User: A phenylalanine, set in a loop just after two aspartates, is the landmark of this site. The target is a thiol:disulfide interchange protein DsbD N-terminal domain-containing protein from Gammaproteobacteria.

Target sequence: MNIRFLLYSLAFLSGFIFPKAQFEENEILNVDEAFIMNSRILKNKIFISWEIKPGYYLYKKSISIIEGNNTLKHEYDIKNESTIFDDFFGESLIYKNKLSINANLLNIGLNESQDIKIIYQGCAEGKYCYPKRIKSL

Starting minibinder: ELEVVKSYKKNGILILQFRIYDDDDDDDYYGYLSVFYKKKRVLFPGAYDDDDDAELASDADVSAEDIKRAIEIVKEEAEEEQ

Backbone model:
């Protein structure tokens, strides 16, 4: 009878499937393919959009627009915000699918000689997180 | 090009730190890249998040090739500890 209980326990555990964790892909997607960023400047505003590949996300807190030495205040035009538990950062706000933001440029005038940097960081869900991506325009 | 300068384990997290070198100038490095590994997950806390929140790391553009290399190295070390 005791051996039969052991077999029942094993059969019960076998109903719990782990196979997806077995397919370890060694392929690491280029960060610019996972997060396709586009930007444009129109008059005194900069507009930035991301196409975020399914299975990937961006950290809300990582997103910054830098003009010269100044961090711009940005507004969200399109966002799909949710919460995820990250083993490294704990509970974190993230964006999936599409993200669009805008900001007012500080030094506009008729000249456009300012250094603008876009900063963001994202992850392949359940796999790896990329370093911060810094794009100079 | 990456050079491992630290490798240790703390609180169940395997931690590697690399120096990042230019391809053509092996003598000059321009940043640090830290990699955390836990539960088969890899995290780059930040190429600039060294001891003093170094702005060098925040301005470094780590190539996809170096990212891939760092992930491979940390996974290989994690398997050896296995």
């Amino acid at each position: 009878m005791n051996i039969r209980f052991l077999l029942y326990s094993l059969a019960f555990l076998s109903g719990f499937i782990f196979p997806k964790a077995q397919f370890e892909e060694n392929e690491i997607l280029n960060v610019d393919e996972a997060f396709i960023m586009n930007s444009r400047i129109l008059k005194n505003k900069i507009f930035i959009s991301w196409e975020i590949k399914p299975g990937y996300y961006l950290y809300k807190k990582s997103i910054s627009i830098i003009e010269g030495n100044n961090t711009l205040k940005h507004e969200y035009d399109i966002k799909n915000e949710s919460t995820i538990f990250d083993d490294f950062f704990g509970e974190s706000l993230i964006y999936k699918n599409k993200l669009s933001i805008n900001a007012n440029l500080l030094n506009i005038g008729l000249n456009e000689s300012q250094d603008i940097k876009i900063i963001y960081q994202g992850c392949a869900e359940g796999k790896y997180c990329y370093p911060k991506r810094i794009k100079s325009l | 090009e990456l050079e491992v300068v630290k490798s240790y384990k703390k609180n169940g997290i395997l931690i590697l730190q690399f120096r990042i070198y230019d391809d053509d100038d092996d003598d000059d490095y321009y940043g640090y890249l830290s990699v955390f590994y836990k539960k088969k997950r890899v995290l780059f806390p930040g190429a600039y998040d060294d001891d003093d929140d170094a702005e060098l790391a925040s301005d470094a553009d780590v190539s996809a090739e170096d990212i891939k290399r760092a992930i491979e190295i940390v996974k290989e070390e994690a398997e050896e500890e296995q």

How does this pair look?

Model: The starting design finds no convincing placement on the target. All structures and binding outcomes here are computed, and none is measured. Each variant is compared with the baseline, the best design up to that point.

User: What does R41M do, in the binder's fourth strand?

Model: Predicted binding is stronger, and this becomes the baseline. The binder now docks, with M41 against target F88, G126 and K127. A flexible, uncharged side chain probably suits the aromatic ring and the nearby lysine better than a positive arginine does.

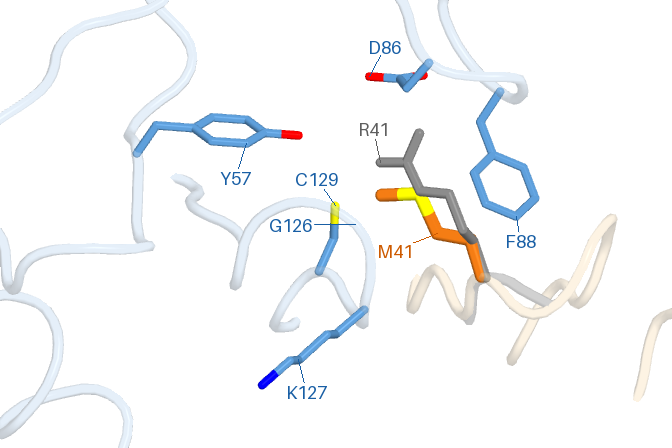
R41M, with the old binder overlaid on the new pose, shows the old side chain in gray, the new in orange, and target residues including F88, G126 and K127 in blue. In every panel, a dashed line is a polar contact in that particular model; some don't hold up in repeat predictions, and the text doesn't count them.

User: And L43R, on the same strand?

Model: It weakens predicted binding. Leucine rests against target F88, F89 and C129. Arginine keeps those contacts and adds a salt bridge to D86, but that apparently does not repay the cost of putting a charge in a greasy patch.

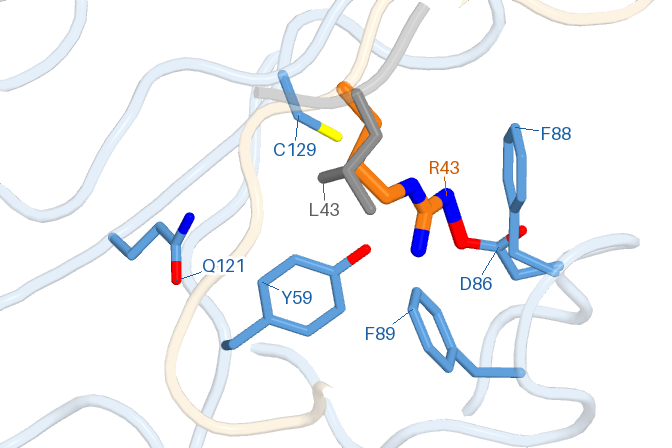
L43R is shown with target D86, F88, F89 and C129.

User: What about S58Q, in a binder loop?

Model: Predicted binding is weaker. Serine grazes target P131, whereas glutamine lies against K132, and binder I71 picks up target I28. These added contacts leave the decline unexplained.

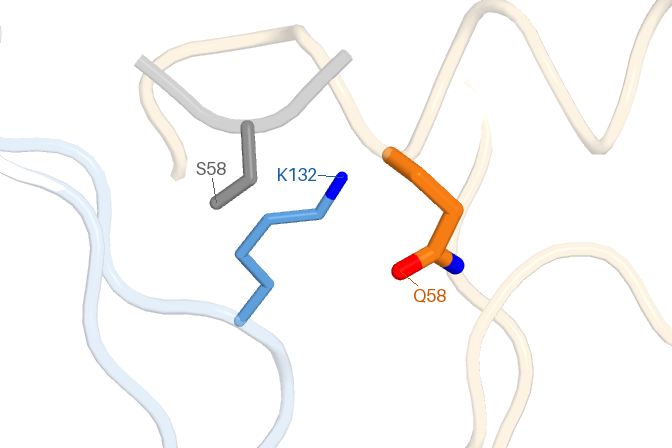
S58Q appears beside target K132, with the old binder overlaid on the new pose.

User: Suppose E1M in the first strand is paired with I67M in the first helix?

Model: The pair strengthens predicted binding and is carried forward. Position 1 has no lasting target contact either way. I67 sits on target P131, while M67 reaches I28, Y128 and Y130, although binder F44 loses a backbone hydrogen bond to target Q121. Methionine's reach into this hydrophobic cluster is a plausible cause, but neither mutation is tested alone.

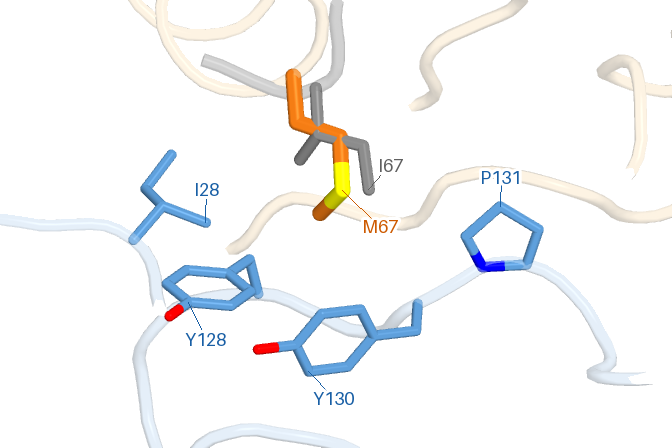
I67M is shown among target I28, Y128, Y130 and P131.

User: How about L43M with the loop mutation G46Y?

Model: Together they give weaker predicted binding. M43 keeps leucine's partners and adds target Y59. Where glycine only brushes target K132, Y46 leans on it and on Q121. Binder F44 regains its bond to Q121, but M41 loses target D86. The cost cannot be pinned on either mutation.

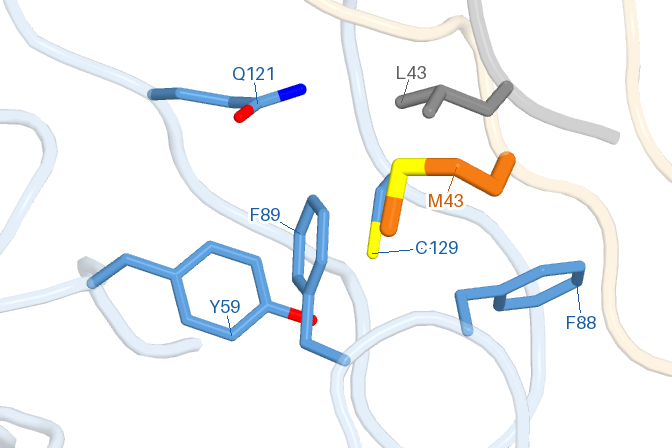
L43M is drawn with target Y59, F88, F89 and C129.

User: What happens with K39I, in the loop before the fourth strand, plus M41R?

Model: Predicted binding is far weaker, and no reliable docking remains. In the baseline, K39 forms a salt bridge with target D87, and M41 contacts D86 and F88. Isoleucine cannot make that bridge, and arginine restores the residue of the undocked start, so both may contribute.

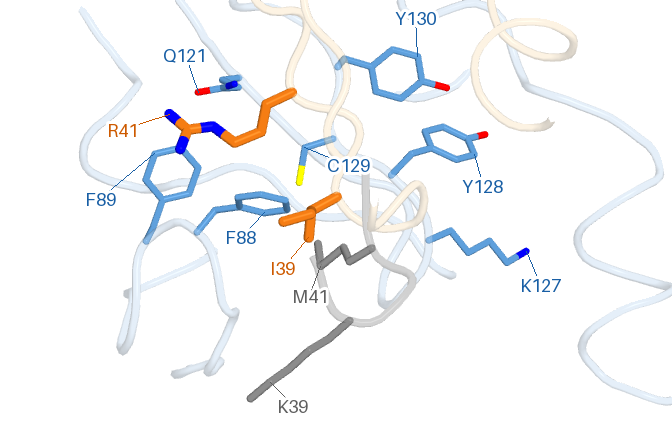
M41R and K39I are overlaid on the earlier pose near target F88, F89 and K127 through Y130.

User: And D61A, in the loop leading to the first helix?

Model: This gives stronger predicted binding and a new baseline. Aspartate has no consistent partner, whereas alanine nestles against target R133. An acid might seem the natural match for arginine, but a small methyl group may fit more easily along its hydrocarbon stem.

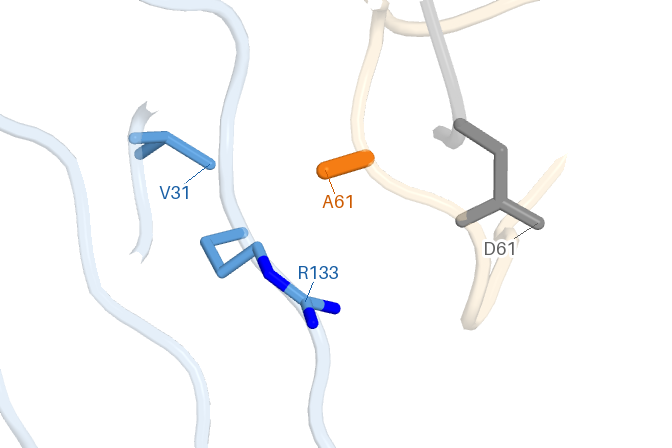
D61A is shown near target V31 and R133.

User: What does S58D do in that loop?

Model: Predicted binding weakens. Serine has no persistent contact in this baseline, while aspartate gains a salt bridge to target K117 and a hydrogen bond to S136. Those bonds may not cover the cost of stripping water from the acid, or the loop may simply prefer a small residue here.

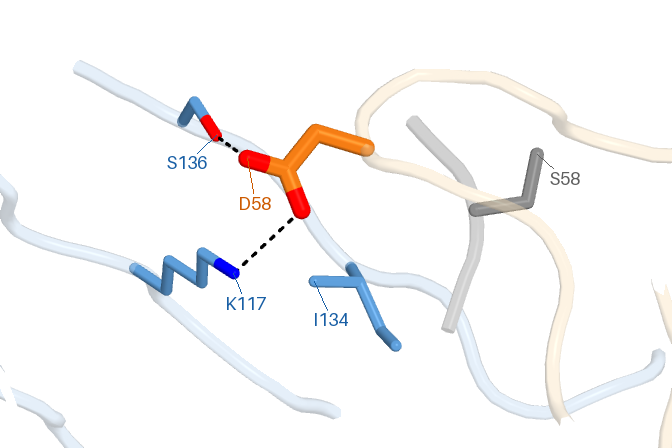
S58D is drawn with target K117, I134 and S136.

User: What about the loop mutation D50F?

Model: The prediction is for weaker binding. Neither residue holds a contact with the target, though binder M67 gains target P131. The contacts offer no explanation, but an exposed ring with no partner generally has little to offer.

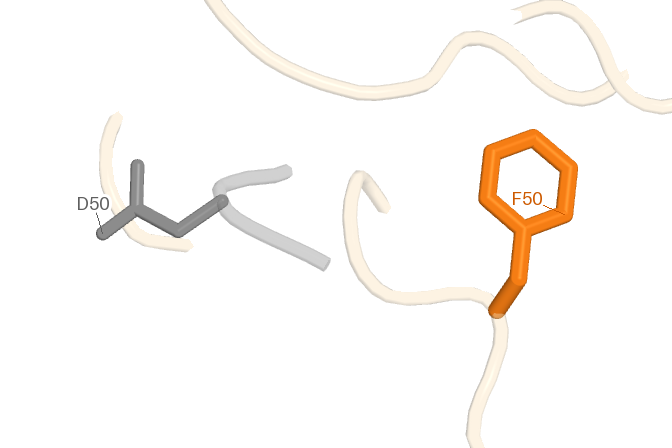
D50F is shown with the old binder overlaid on the new pose and no target residue close enough to draw.

User: How does F36R, in the third strand, fare alongside G46Y?

Model: Predicted binding comes out weaker. Arginine lies against target F88 as phenylalanine does, and Y46 skims P131 and K132 where glycine skims only P131. Binder F44 bonds to target Q121, and M67 gains P131. Losing an aromatic partner for F88 could matter, though the pairing leaves that uncertain.

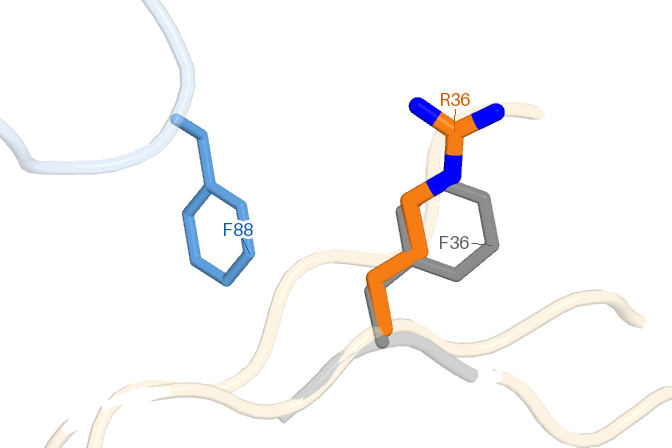
F36R is shown against target F88.

User: And M41K, back on the fourth strand?

Model: Predicted binding becomes much weaker. Lysine trades methionine's contacts with target D86 and F88 for a salt bridge to D87. Binder I13 loses F88 and K38 loses D87, while M67 gains P131. Taken with the arginine results, this suggests that a positive charge at 41 disrupts the packing around F88.

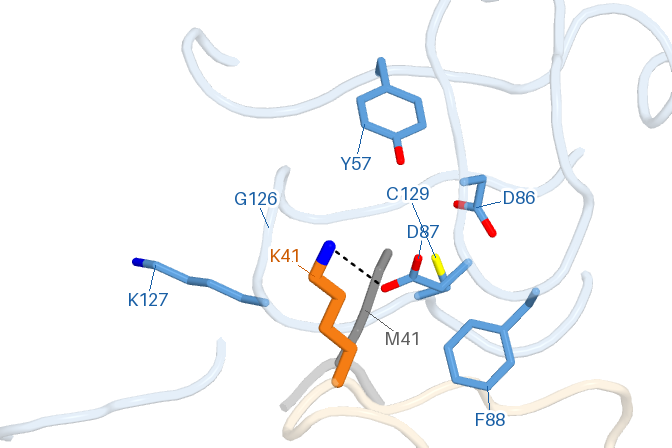
M41K appears with target residues including D86, D87, F88 and K127.

User: What if G46Y and S58D come together?

Model: They yield weaker predicted binding. Y46 exchanges glycine's glancing contact with target P131 for packing against K132 and I134. D58 lightly touches R133 and I134, which serine does not, and binder I71 gains target I28. The result is consistent with S58D alone.

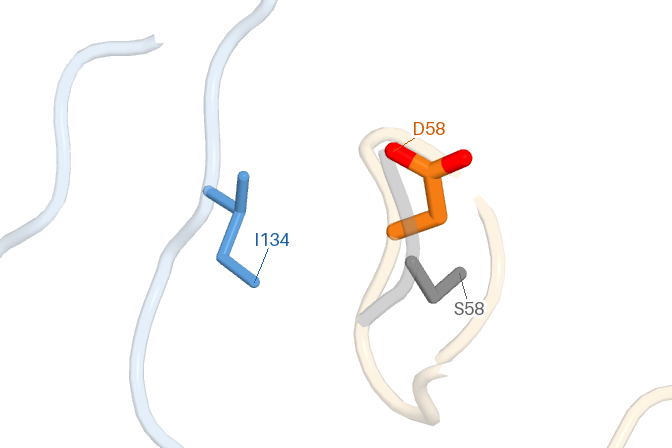
S58D is drawn beside target I134.

User: What about V62T, just before the first helix?

Model: It makes predicted binding far weaker. Valine sits firmly on target P131, but threonine hardly reaches it, and binder A61 loses target R133. The two side chains have nearly the same shape, so the likely problem is a hydroxyl replacing a methyl against proline's nonpolar ring.

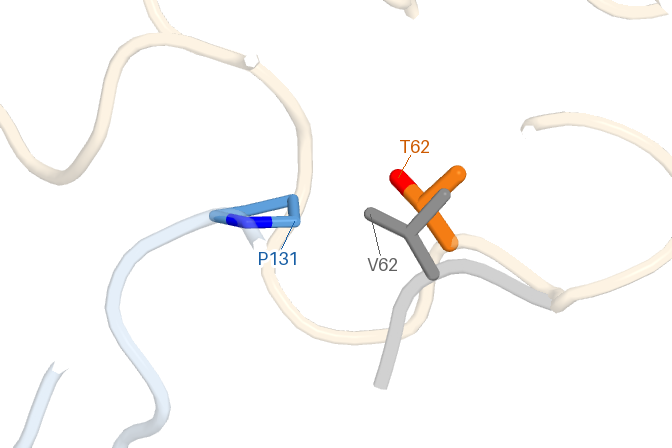
V62T is shown next to target P131.

User: And K39A with the helix mutation K68R?

Model: Predicted binding is essentially unchanged, so the baseline stays. Alanine gives up the salt bridge to target D87 and retains only a faint contact, while R68 rests on target I28 as lysine does. The bridge seems dispensable, unless arginine is compensating for its loss.

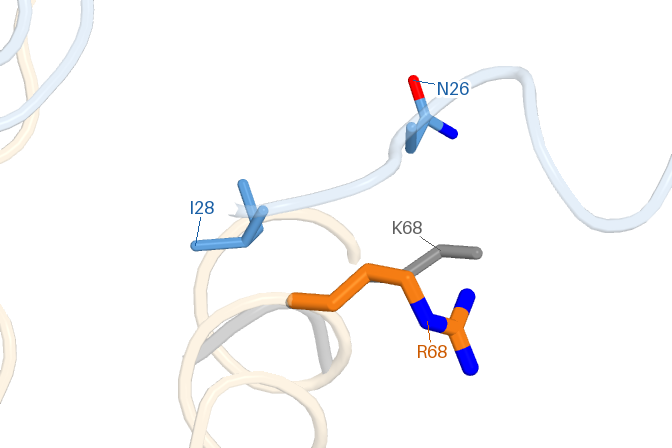
K68R is drawn with target N26 and I28.

User: What do the loop mutations K39G and D51S do?

Model: Binding is predicted to be far weaker, with no dependable placement on the target. Glycine removes the side chain that pairs with target D87, while D51 has no regular contact to lose. Since the alanine variant copes without that bridge, extra loop flexibility or an indirect effect of D51S may be responsible.

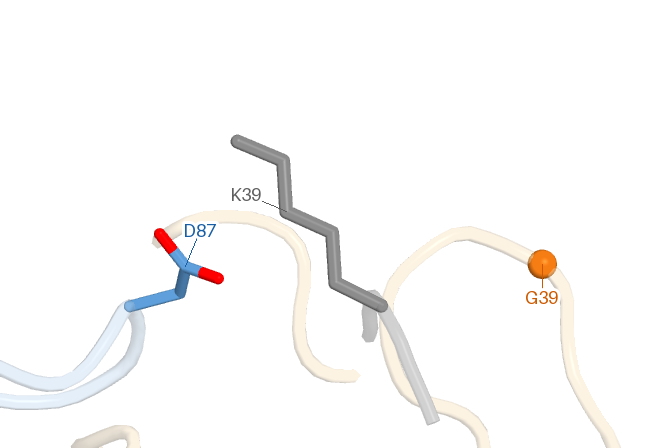
K39G is overlaid on the earlier pose beside target D87.

User: How about S34V, in the third strand, with S58D?

Model: Much weaker predicted binding follows, and the binder no longer settles into a credible position. Neither serine has a stable target contact in the baseline, so contacts cannot account for this. S58D alone costs less, which suggests that S34V adds to the damage.

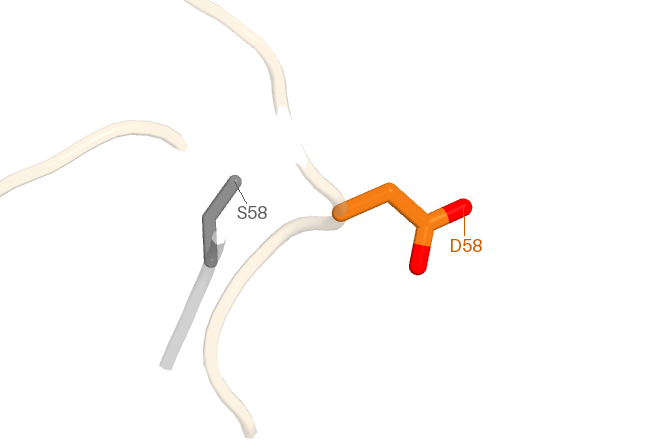
S58D is overlaid on the earlier pose, with no target residue near enough to draw.

User: And G46Y with D49E, in the same loop?

Model: Predicted binding is stronger, and both mutations join the baseline. Tyrosine grazes target P131 just as glycine does, and neither acid at 49 engages the target. The contacts do not explain the gain, and G46Y appears in weaker variants too, so it cannot take the credit alone.

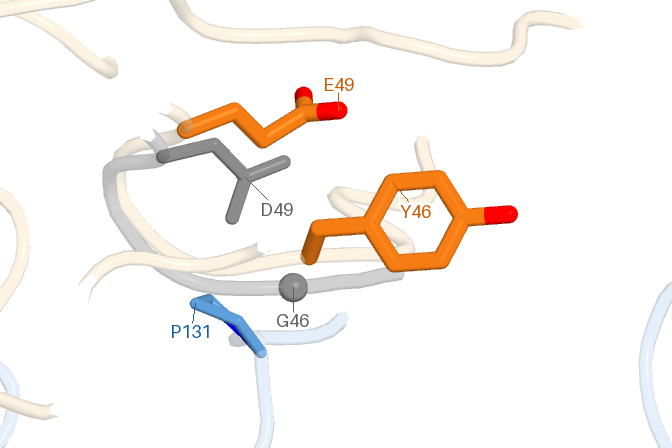
G46Y and D49E are shown with target P131.

User: What does F36R do together with S58D?

Model: The combination leaves predicted binding far weaker. R36 still meets target F88, and D58 swaps serine's light touch on I134 for a salt bridge to K117. Binder L43 gains target C129, and F44 and Y46 gain Q121, but A47 loses P131. Both mutations also occur in other weaker variants, so their costs may add up.

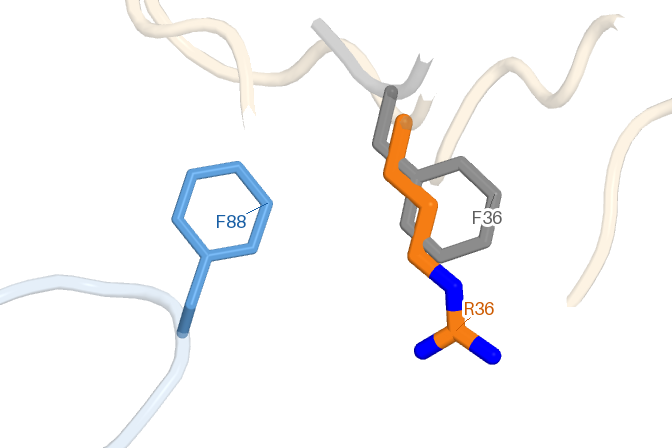
F36R is drawn beside target F88.

User: Which design comes out best overall?

Model: It is the one carrying E1M, R41M, G46Y, D49E, D61A and I67M. Its predicted binding is far stronger than the start's, with a confidently modelled interface.

Final sequence: MLEVVKSYKKNGILILQFRIYDDDDDDDYYGYLSVFYKKKMVLFPYAYEDDDDAELASDAAVSAEDMKRAIEIVKEEAEEEQ

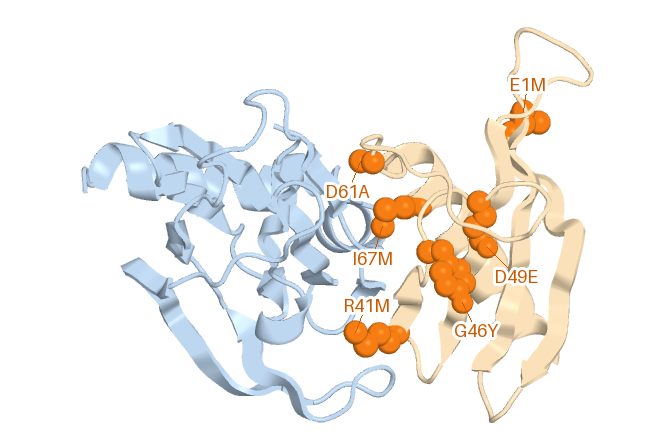
The whole final complex shows the target in pale blue, the binder in pale orange, and side chains that differ from the start as orange spheres.

User: What does this target want from a binder?

Model: The predictions favor a paired strand flanked by hydrophobic contacts. Binder V42 makes backbone hydrogen bonds with target K127 and C129, and F44 with C129. Target F88 is surrounded by binder I13, F36, K38, M41 and L43, with methionine favored at 41 and leucine at 43.

Target P131 takes nonpolar partners in binder F44, A47 and especially V62. Along the helix, binder A64, M67, K68 and I71 cover target I28, with M67 and I71 also reaching Y128. At the edges, alanine at 61 suits target R133, binder D59 hydrogen-bonds to R133 and S136, and binder K39 makes a possibly optional salt bridge to target D87.

The predictions argue against positive charge at binder positions 41 and 43, and perhaps 36, against a polar group at 62, and against replacing S58 with glutamine or aspartate. Added salt bridges repeatedly accompany weaker predicted binding, so preserving the nonpolar packing comes first.